Asking what a thioesterase wants from a small protein binder

The target is a PaaI family thioesterase from an Alcaligenaceae bacterium, and the sequence used here may be one domain of it. Enzymes of this family typically split thioesters of coenzyme A.

Target sequence: MNDTEQIPGEPLADSSSQGWREHHPRGLMGTIGPLLSRQEEQGRAFAFQIDERHLNLVGVVHGGTVTALVDQAISTVAWEHNGRSPCLTVQLNMTFLRATSPGETLVARGRVTHQTGSMLFLEGEVRAGDALVATAQAIMKRVSPERLPKD

The site combines helix, strand and loop. Gln72, Thr76, Trp79 and Pro145 lie in helices. Arg21, Glu22, His23, Leu35, Ser37, Gln39, Arg44 and Phe46 lie in strands. Loops supply His24, Pro25, Arg26, Gly83, Arg84, Pro86, Leu148, Pro149, Lys150 and Asp151. The surface is therefore rich in positive charge, with greasy patches around Trp79 and Phe46 and an acidic residue at Asp151.

The binder is a minibinder of 69 residues.

Starting binder sequence: SPFLDYFFPEGSNRFQVGNKIFDYFKERNDYFGLKNEDELFEFLFDAVINGDMDRLYLFLKQYEKEKLQ

The two are predicted to dock like this:
């Protein structure tokens, strides 16, 4: 007898009608994308729709996928808090609480909890629907745009 | 043009350009074909996250042509 207690998180049926924007950034986030974002009252949320590309050898979402998503959310909240100047991750701690599977949508959110002159301290979370998938704590260093690589 | 050069000084990056554009249009309360400040932010955010400096340049060039020339 099966005792399937978990149903994959509901996919975003029409992501743009729910306010999600699709992004195709260069690098990691594009490679495992598309990256979805939505502006919310407390900050910009980010999402991935999970498929086979995101899995570990066991067949559930790779911890690196979850980490990349929450790092994006945390970094964007930090950037907005820092006067639209980016911050660099100094430390990112993850606690993985729940496995996820293809067909589920992961949503990451962050918030600033404390700041100093040169540092921001943040918390993040990742959810599949209402289920908590992971939590994060981060320390980020403020940098000026002039110190970043040229485009 | 001097207008475009203000936004794209030598060695600029997308964060600097995006910030200058946002501040320029917000200060003037002019969103050039976008509905409001939120739409300006979304346009700029998408361009910045995608690293699309050309989209920022074309936006400014069109504004210069239509509103400043």

Its helix 2 and helix 3 make most of the contacts. From helix 2 and the loop before it, the binder's Ser12, Asn13, Arg14, Phe15, Asn19, Phe22 and Asp23 reach the target's Asp151, Pro145, Trp79 and Arg84 region. From helix 3, the binder's Phe41, Glu42, Phe45, Asp46, Ile49 and Asn50 cover Trp79 and the strand residues around Arg21, His23, Arg44 and Phe46.

The structures are models, and whether a substitution strengthens, weakens or preserves binding is a computed judgement, not a measurement. Each design below changes the current lead, which at first is the starting binder.

1. Take two substitutions together: proline to alanine at position 2, in the binder's helix 1, and asparagine to aspartate at position 29, in a loop. Neither old residue has a steady contact with the target. What is the expected affinity change for the P2A/N29D variant? An increase, so this design becomes the current lead. The new Ala2 and Asp29 do not touch the target either. Elsewhere, the binder's Glu39 gains a salt bridge with the target's Arg21, which may contribute. Because the substitutions came together, neither can be given the credit.

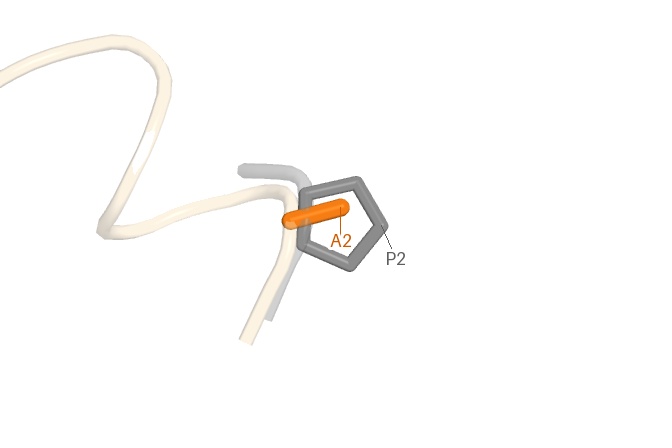
P2A in close-up, with the old side chain gray and the new one orange; target residues would be blue, but none is close enough to be drawn. In every panel, a dashed line is a polar contact in that particular model; the text goes by what most predictions agree on, which may be fewer bonds.

2. Now replace asparagine with valine at position 19, in the binder's helix 2. Asn19 hydrogen-bonds to both the backbone and the side chain of the target's Arg84, and rests against that residue too. What is N19V likely to do to binding? Likely diminish it, and by a large margin, so the current lead stays. The model cannot settle on a position for Val19 at the interface. A probable reason is polarity: valine's side chain cannot hydrogen-bond, so it cannot replace what asparagine offers Arg84.

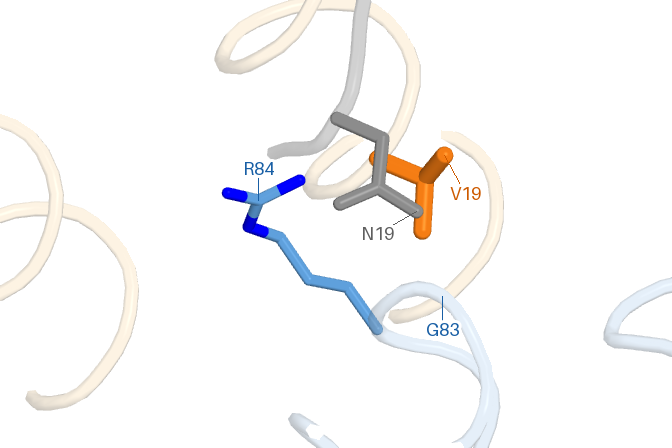
N19V in close-up, with the target's Gly83 and Arg84.

3. One turn further along helix 2, phenylalanine 22 lies against the target's Arg84. Let tryptophan take its place. Rate F22W as a modification to the binder's binding. Harmful, most likely, and severely so; the lead is unchanged. Trp22 still lies against Arg84, but the binder's Asn19 loses its hydrogen bond to the Arg84 side chain, and Glu39 loses its salt bridge with the target's Arg21. New contacts from Asn13 to Asp151 and from Phe41 to Glu80 do not appear to compensate. The larger ring may simply be too bulky for this spot.

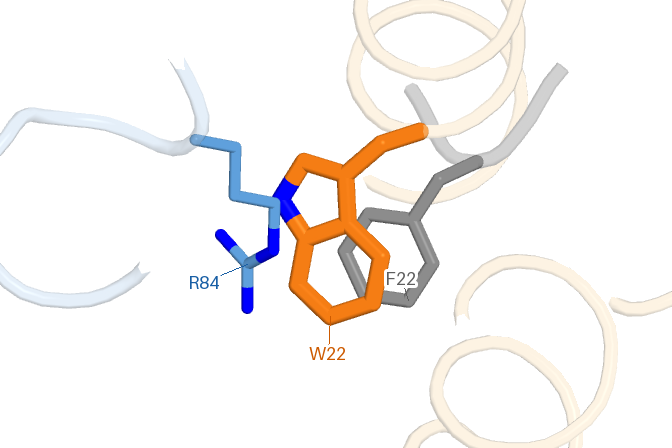
F22W in close-up, with the target's Arg84.

4. Move to helix 3, where the binder's Asp46 hydrogen-bonds to the target's His23 and packs against it. Substitute asparagine, which is nearly the same size but carries no charge. I hope you don't mind my asking, but does D46N reduce how well the binder holds onto the target? Yes, the predicted hold is much reduced, and the design is set aside. Asn46 has no reliable placement in the model. Since size hardly changes, the loss of negative charge is the likelier cause, on a surface where the target's His23 and Arg21 are close by.

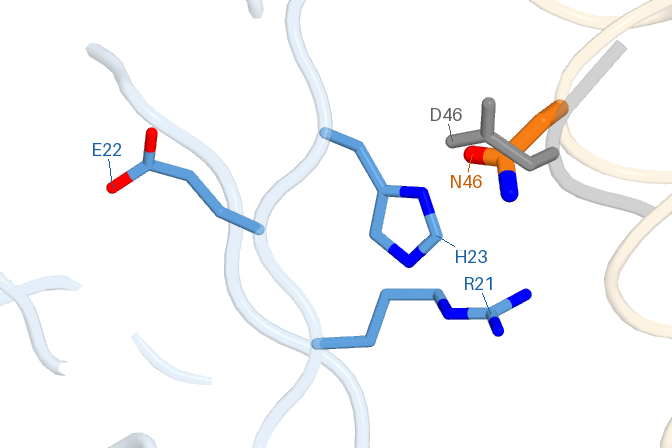
D46N in close-up, with the target's Arg21, Glu22 and His23.

5. Also in helix 3, the binder's Ile49 packs against the target's His23 and Phe46. Put histidine there instead. Characterise the effect of I49H on binding to the target. Strongly unfavourable: binding is expected to suffer badly, and the current lead holds. No dependable contacts can be assigned to His49. The likely reason is that a polar ring is a poor substitute for a greasy side chain beside Phe46.

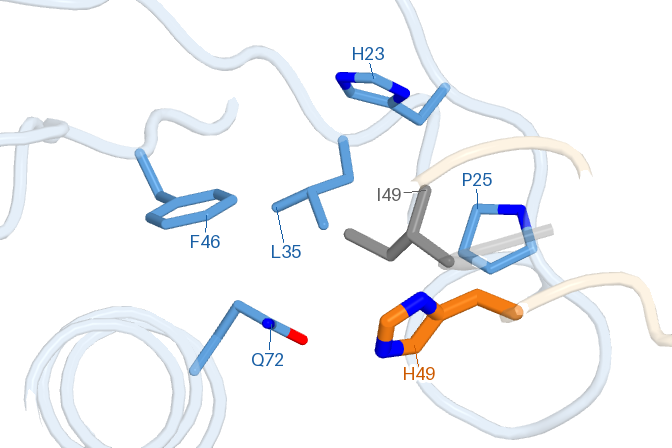
I49H in close-up, with the target's His23, Pro25, Leu35, Phe46 and Gln72.

6. At the start of helix 2, the binder's Arg14 forms a salt bridge with the target's Asp151, packs against it, and hydrogen-bonds to it through its own backbone. Exchange this arginine for isoleucine. What is the expected affinity change for the R14I variant? A decrease, plain but not among the largest, so the lead remains. Ile14 keeps only the backbone hydrogen bond. Glu39 also loses its salt bridge with the target's Arg21, and Asp46 its packing on His23. The simplest inference is that an uncharged side chain cannot answer the charge of Asp151.

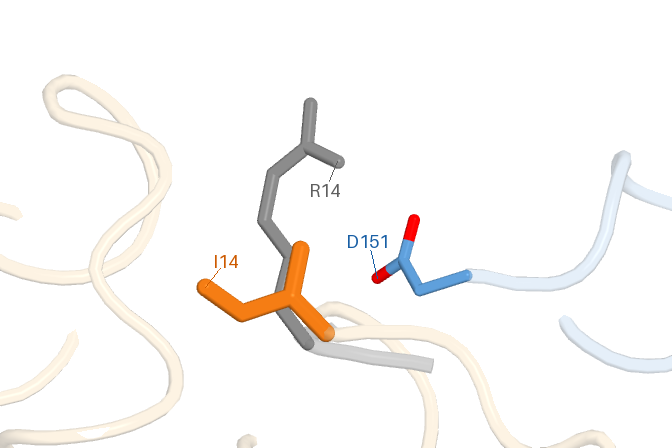
R14I in close-up, with the target's Asp151.

7. Keep that same isoleucine at position 14, again in place of the arginine that pairs with the target's Asp151, and add glutamate for lysine at position 35. Lys35 sits in a loop of the binder and has no steady contact with the target. What is R14I/K35E likely to do to binding? Likely diminish it greatly, so nothing is carried forward. Ile14 retains its backbone hydrogen bond and some packing on Asp151, but no salt bridge; Glu35 touches nothing. This design is predicted to fare worse than R14I alone, which suggests that K35E adds harm, though the contacts do not show how.

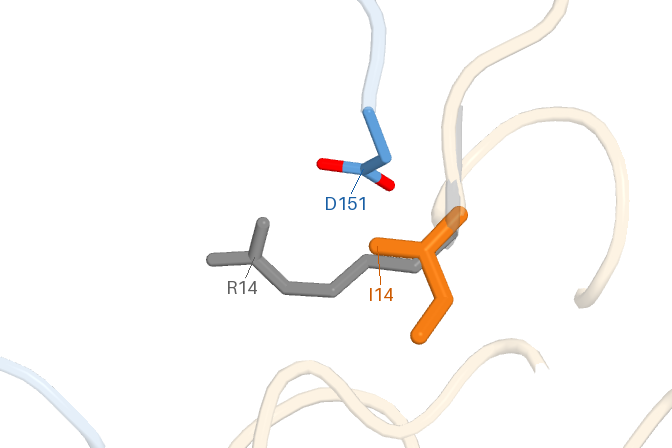
R14I in close-up, from the design that also carries K35E, with the target's Asp151.

8. Next door, at position 34 in the same loop, leucine becomes phenylalanine. Leu34 makes no steady contact with the target. Rate L34F as a modification to the binder's binding. Beneficial, most likely, and it joins P2A and N29D in the current lead. Yet Phe34 does not touch the target either, and no other contact changes. The interface offers no explanation; an effect within the binder itself is possible, but nothing here demonstrates it.

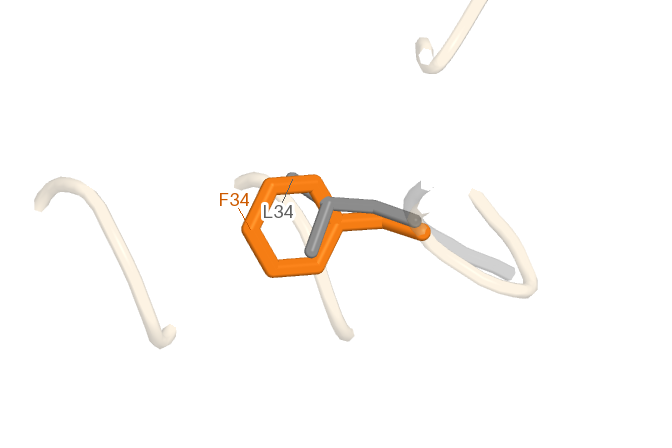
L34F in close-up, with no target residue close enough to be drawn.

9. Two neighbours change at once: asparagine to alanine at position 13, in the loop before helix 2, and arginine to glutamine at position 14. Asn13 is only marginally in reach of the target's Pro145, Leu148, Pro149, Lys150 and Asp151, while Arg14 holds Asp151 by salt bridge, packing and a backbone hydrogen bond. I hope you don't mind my asking, but does N13A/R14Q reduce how well the binder holds onto the target? Yes, the modelled hold is greatly reduced, and the lead stands. Neither new residue keeps a steady contact. Ser12 and Met53 also let go of Asp151, and Gln16 leaves Pro145; Phe15 gains only Ser85. Losing arginine's charge probably matters, but the pair cannot be separated.

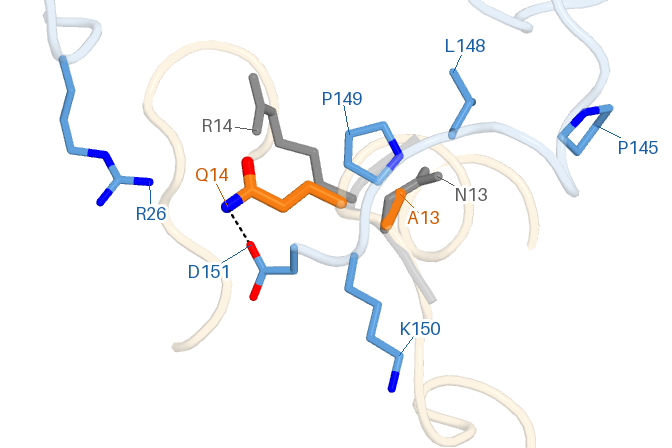
N13A/R14Q in close-up, with the target's Arg26, Pro145, Leu148, Pro149, Lys150 and Asp151.

10. In helix 3, the binder's Val48 has no steady contact with the target. Leucine is slightly larger and just as greasy. Characterise the effect of V48L on binding to the target. Neutral: predicted binding is essentially unaltered, and the current lead is kept. Leu48 does now pack against the target's Trp79. That this earns nothing visible is a useful caution, since an added contact need not mean a predicted gain.

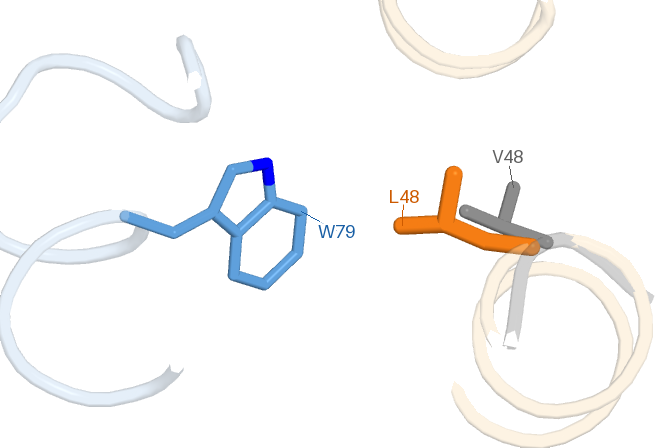
V48L in close-up, with the target's Trp79.

11. Consider a bolder pair in helix 3. The binder's Phe45 packs against the target's His23, Arg44, Phe46, Thr76 and Trp79, and becomes aspartate. Asn50 hydrogen-bonds to the backbone of His24 and packs on His24 and Pro25, and becomes methionine. What is the expected affinity change for the F45D/N50M variant? None to speak of, so the lead is retained. The binder shifts in its pose. Asp45 forms salt bridges with Arg44 and Arg84 while still packing on Trp79, and Met50 packs on His23, Pro25 and Leu35. Phe15 gains Pro145 and Leu148, and Asp46 gains a salt bridge with Arg21, while Asn19 loses all its contacts with Arg84. Gains and losses may roughly cancel, but the share of each substitution is unknown.

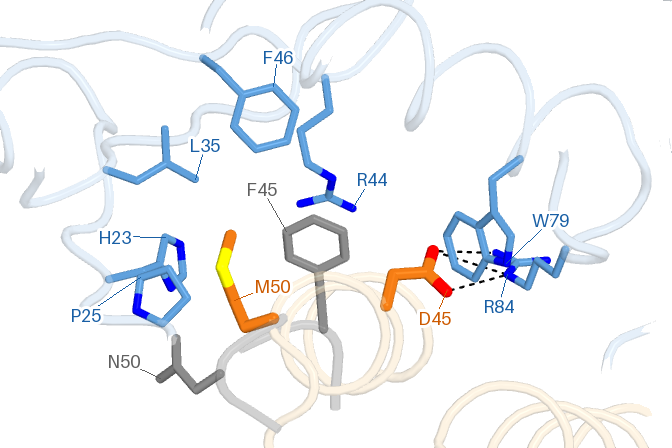
F45D/N50M in close-up, with the target's His23, Pro25, Leu35, Arg44, Phe46, Trp79 and Arg84.

12. Return to Phe45, with its broad packing on the target's His23, Arg44, Phe46, Thr76 and Trp79, and change it alone, this time to glutamate. What is F45E likely to do to binding? Likely diminish it by a large margin; the design is not adopted. The pose shifts again. Glu45 gains salt bridges with Arg44 and Arg84 and still meets Trp79, but it sits near the like charge of the target's Glu80. Asn19 and Asp23 lose side-chain contacts with Arg84, while Asn13, Phe15 and Gln16 pick up Lys150, Leu148 and Glu146. New salt bridges evidently do not ensure a good prediction here, and the repulsion from Glu80 may be part of the cost.

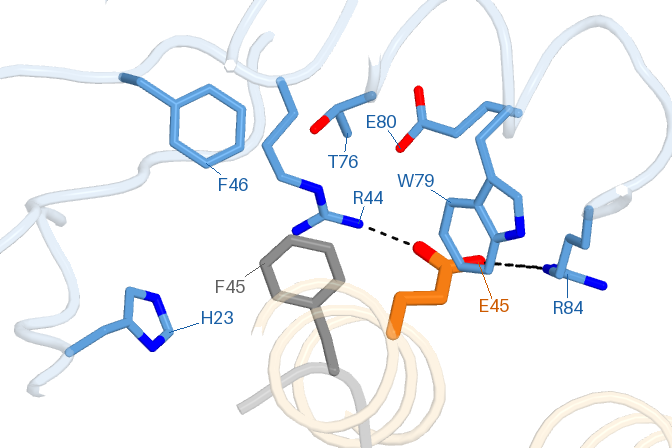
F45E in close-up, with the target's His23, Arg44, Phe46, Thr76, Trp79, Glu80 and Arg84.

13. In the loop before helix 2, the binder's Ser12 forms a hydrogen bond, backbone to backbone, with the target's Asp151. Threonine adds a little bulk to the side chain. Rate S12T as a modification to the binder's binding. Neutral, most likely, and the current lead does not change. Thr12 makes the same backbone-to-backbone bond. That fits the result: the recorded contact does not depend on the side chain.

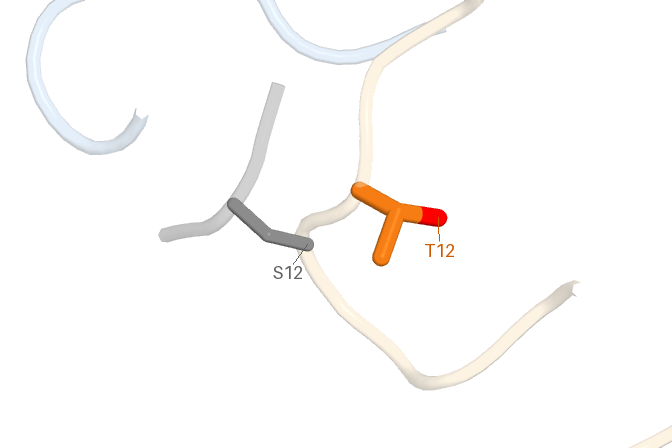
S12T in close-up, with no target residue close enough to be drawn.

14. Two greasy positions change together. The binder's Phe15, in helix 2, packs on the target's Trp79 and Pro86, and becomes alanine; Ile49, in helix 3, packs on His23 and Phe46, and becomes phenylalanine. I hope you don't mind my asking, but does F15A/I49F reduce how well the binder holds onto the target? Yes, the hold is expected to fall sharply, and the lead stays put. The model gives neither Ala15 nor Phe49 a trustworthy position. Too small a side chain at 15, too large a one at 49, or both could be responsible.

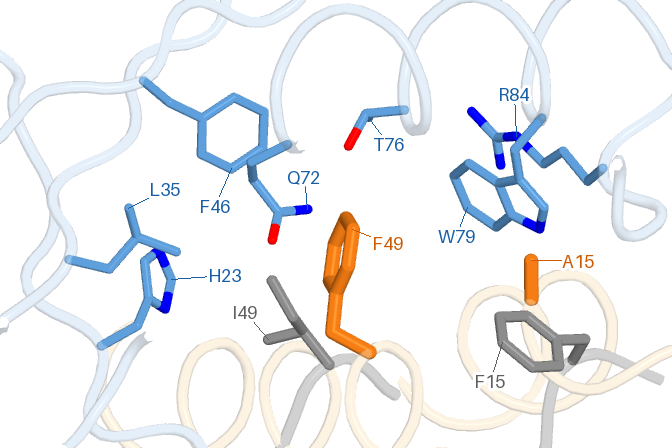
F15A/I49F in close-up, with the target's His23, Leu35, Phe46, Gln72, Thr76, Trp79 and Arg84.

15. Reverse the sizes at the same two positions. Phe15, against the target's Trp79 and Pro86, becomes tyrosine, and Ile49, against His23 and Phe46, becomes alanine. Characterise the effect of F15Y/I49A on binding to the target. Strongly unfavourable: predicted binding suffers heavily, and the lead is kept. Once more, neither new side chain can be placed with assurance. Alanine offers less greasy surface than isoleucine and tyrosine adds a polar group, but which of these matters more cannot be told.

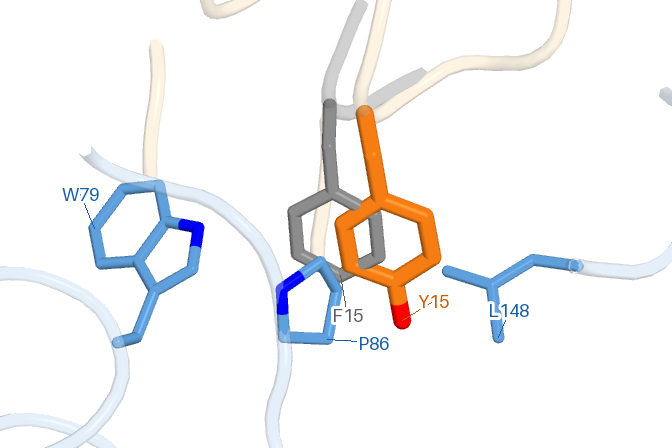
F15Y in close-up, from the design that also carries I49A, with the target's Trp79, Pro86 and Leu148.

16. Back to the binder's Asp46, which hydrogen-bonds to the target's His23 and packs on it. Glutamine is longer and uncharged. What is the expected affinity change for the D46Q variant? A decrease, and a large one, so the current lead survives. Gln46 still packs on His23, but its hydrogen bond now goes to the backbone of Glu22, and Asn13 gains packing on Lys150. As with asparagine at this position, the missing negative charge is the likeliest explanation.

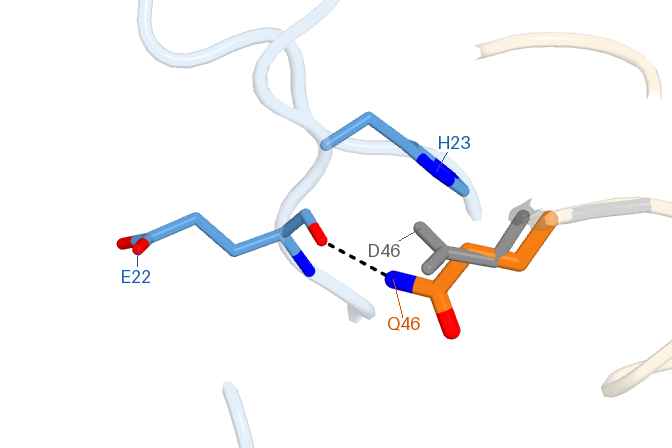
D46Q in close-up, with the target's Glu22 and His23.

17. Helix 3 also carries the binder's Glu42, which packs on the target's Arg21 and forms salt bridges with Arg21 and Arg44. Replace it with lysine. What is E42K likely to do to binding? Likely diminish it severely; the lead is untouched. Lys42 finds no credible resting place in the model. The probable reason is charge: a positive side chain would face two arginines that glutamate had been pairing with.

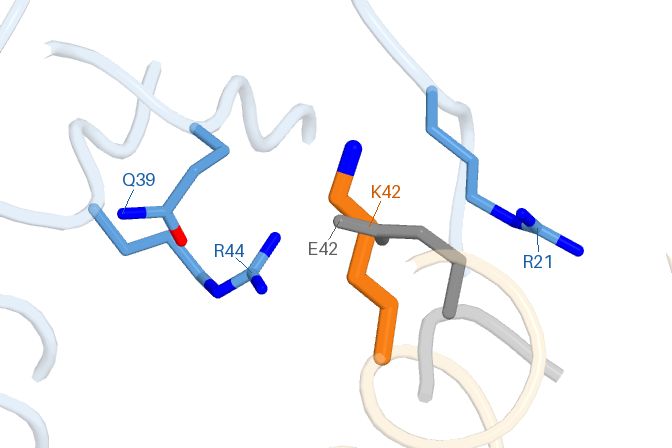
E42K in close-up, with the target's Arg21, Gln39 and Arg44.

18. Position 14 once more, where the binder's Arg14 holds the target's Asp151 by salt bridge, packing and a backbone hydrogen bond. This time the newcomer is phenylalanine. Rate R14F as a modification to the binder's binding. Harmful, most likely, to a plain rather than extreme degree, and the lead is not replaced. Phe14 still packs on Asp151, but the salt bridge and the backbone hydrogen bond are gone. Bulk alone, it seems, does not stand in for a positive charge beside an acid.

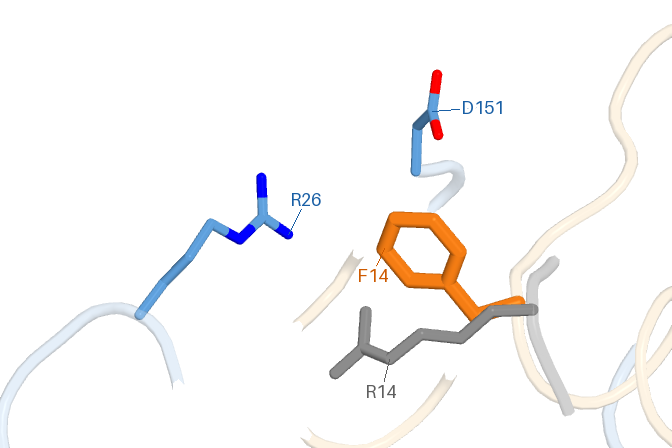
R14F in close-up, with the target's Arg26 and Asp151.

19. Finally, look at Gly18 in helix 2, just before Asn19. Glycine has no side chain, and here it makes no steady contact with the target. Substitute phenylalanine. I hope you don't mind my asking, but does G18F reduce how well the binder holds onto the target? No, the predicted hold becomes firmer, and the design is the new current lead. Phe18 packs against the target's Trp79 and Arg84. A likely reason is that an aromatic side chain fills space beside Trp79 that glycine left unused.

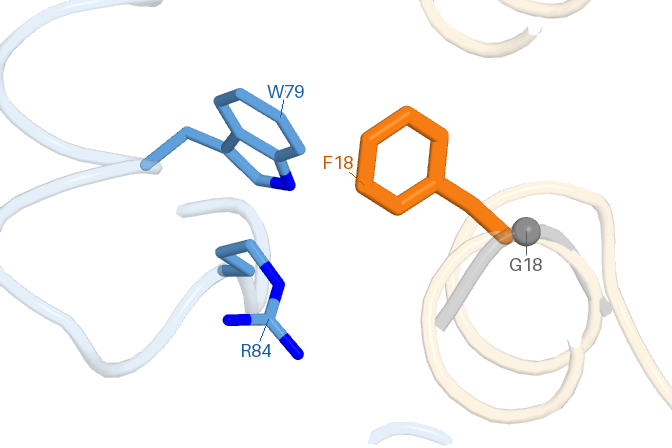
G18F in close-up, with the target's Trp79 and Arg84.

The last lead is the overall best. It carries P2A, N29D, L34F and G18F, and is predicted to bind far better than the starting binder.

Final binder sequence: SAFLDYFFPEGSNRFQVFNKIFDYFKERDDYFGFKNEDELFEFLFDAVINGDMDRLYLFLKQYEKEKLQ

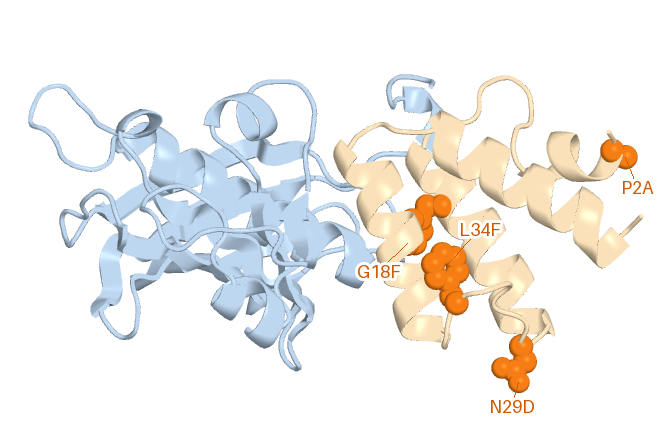
The whole final complex, with the target pale blue, the binder pale orange, and the side chains that differ from the start shown as orange spheres.

What, then, does this target appear to want? The predictions favor matching its charges first. They favor a negative side chain at binder positions 42 and 46, facing the target's Arg21, Arg44 and His23: lysine at 42 and either uncharged amide at 46 are all predicted to cost a great deal. They favor arginine at position 14, opposite Asp151, since every replacement tried there scores lower, though glutamine was tested only alongside N13A. At position 19 they favor asparagine, whose polar side chain engages Arg84, over valine.

Greasy contacts come next. Phenylalanine at position 18 is favored beside Trp79 and Arg84, and phenylalanine at 22 over the larger tryptophan. Isoleucine suits position 49 better than histidine; alanine and phenylalanine there, and changes to Phe15, were tried only in pairs, so advice on them is weaker. At position 45, phenylalanine is clearly preferred to glutamate, while aspartate was tolerated only in company with N50M.

Positions 12 and 48 appear forgiving of small changes. The gains from P2A/N29D and L34F came at positions that never touch the target, so residues away from the interface deserve attention even when the contacts cannot say why. What the predictions advise against is removing or reversing a paired charge, forcing extra bulk into position 22, and assuming that any new contact is a gain.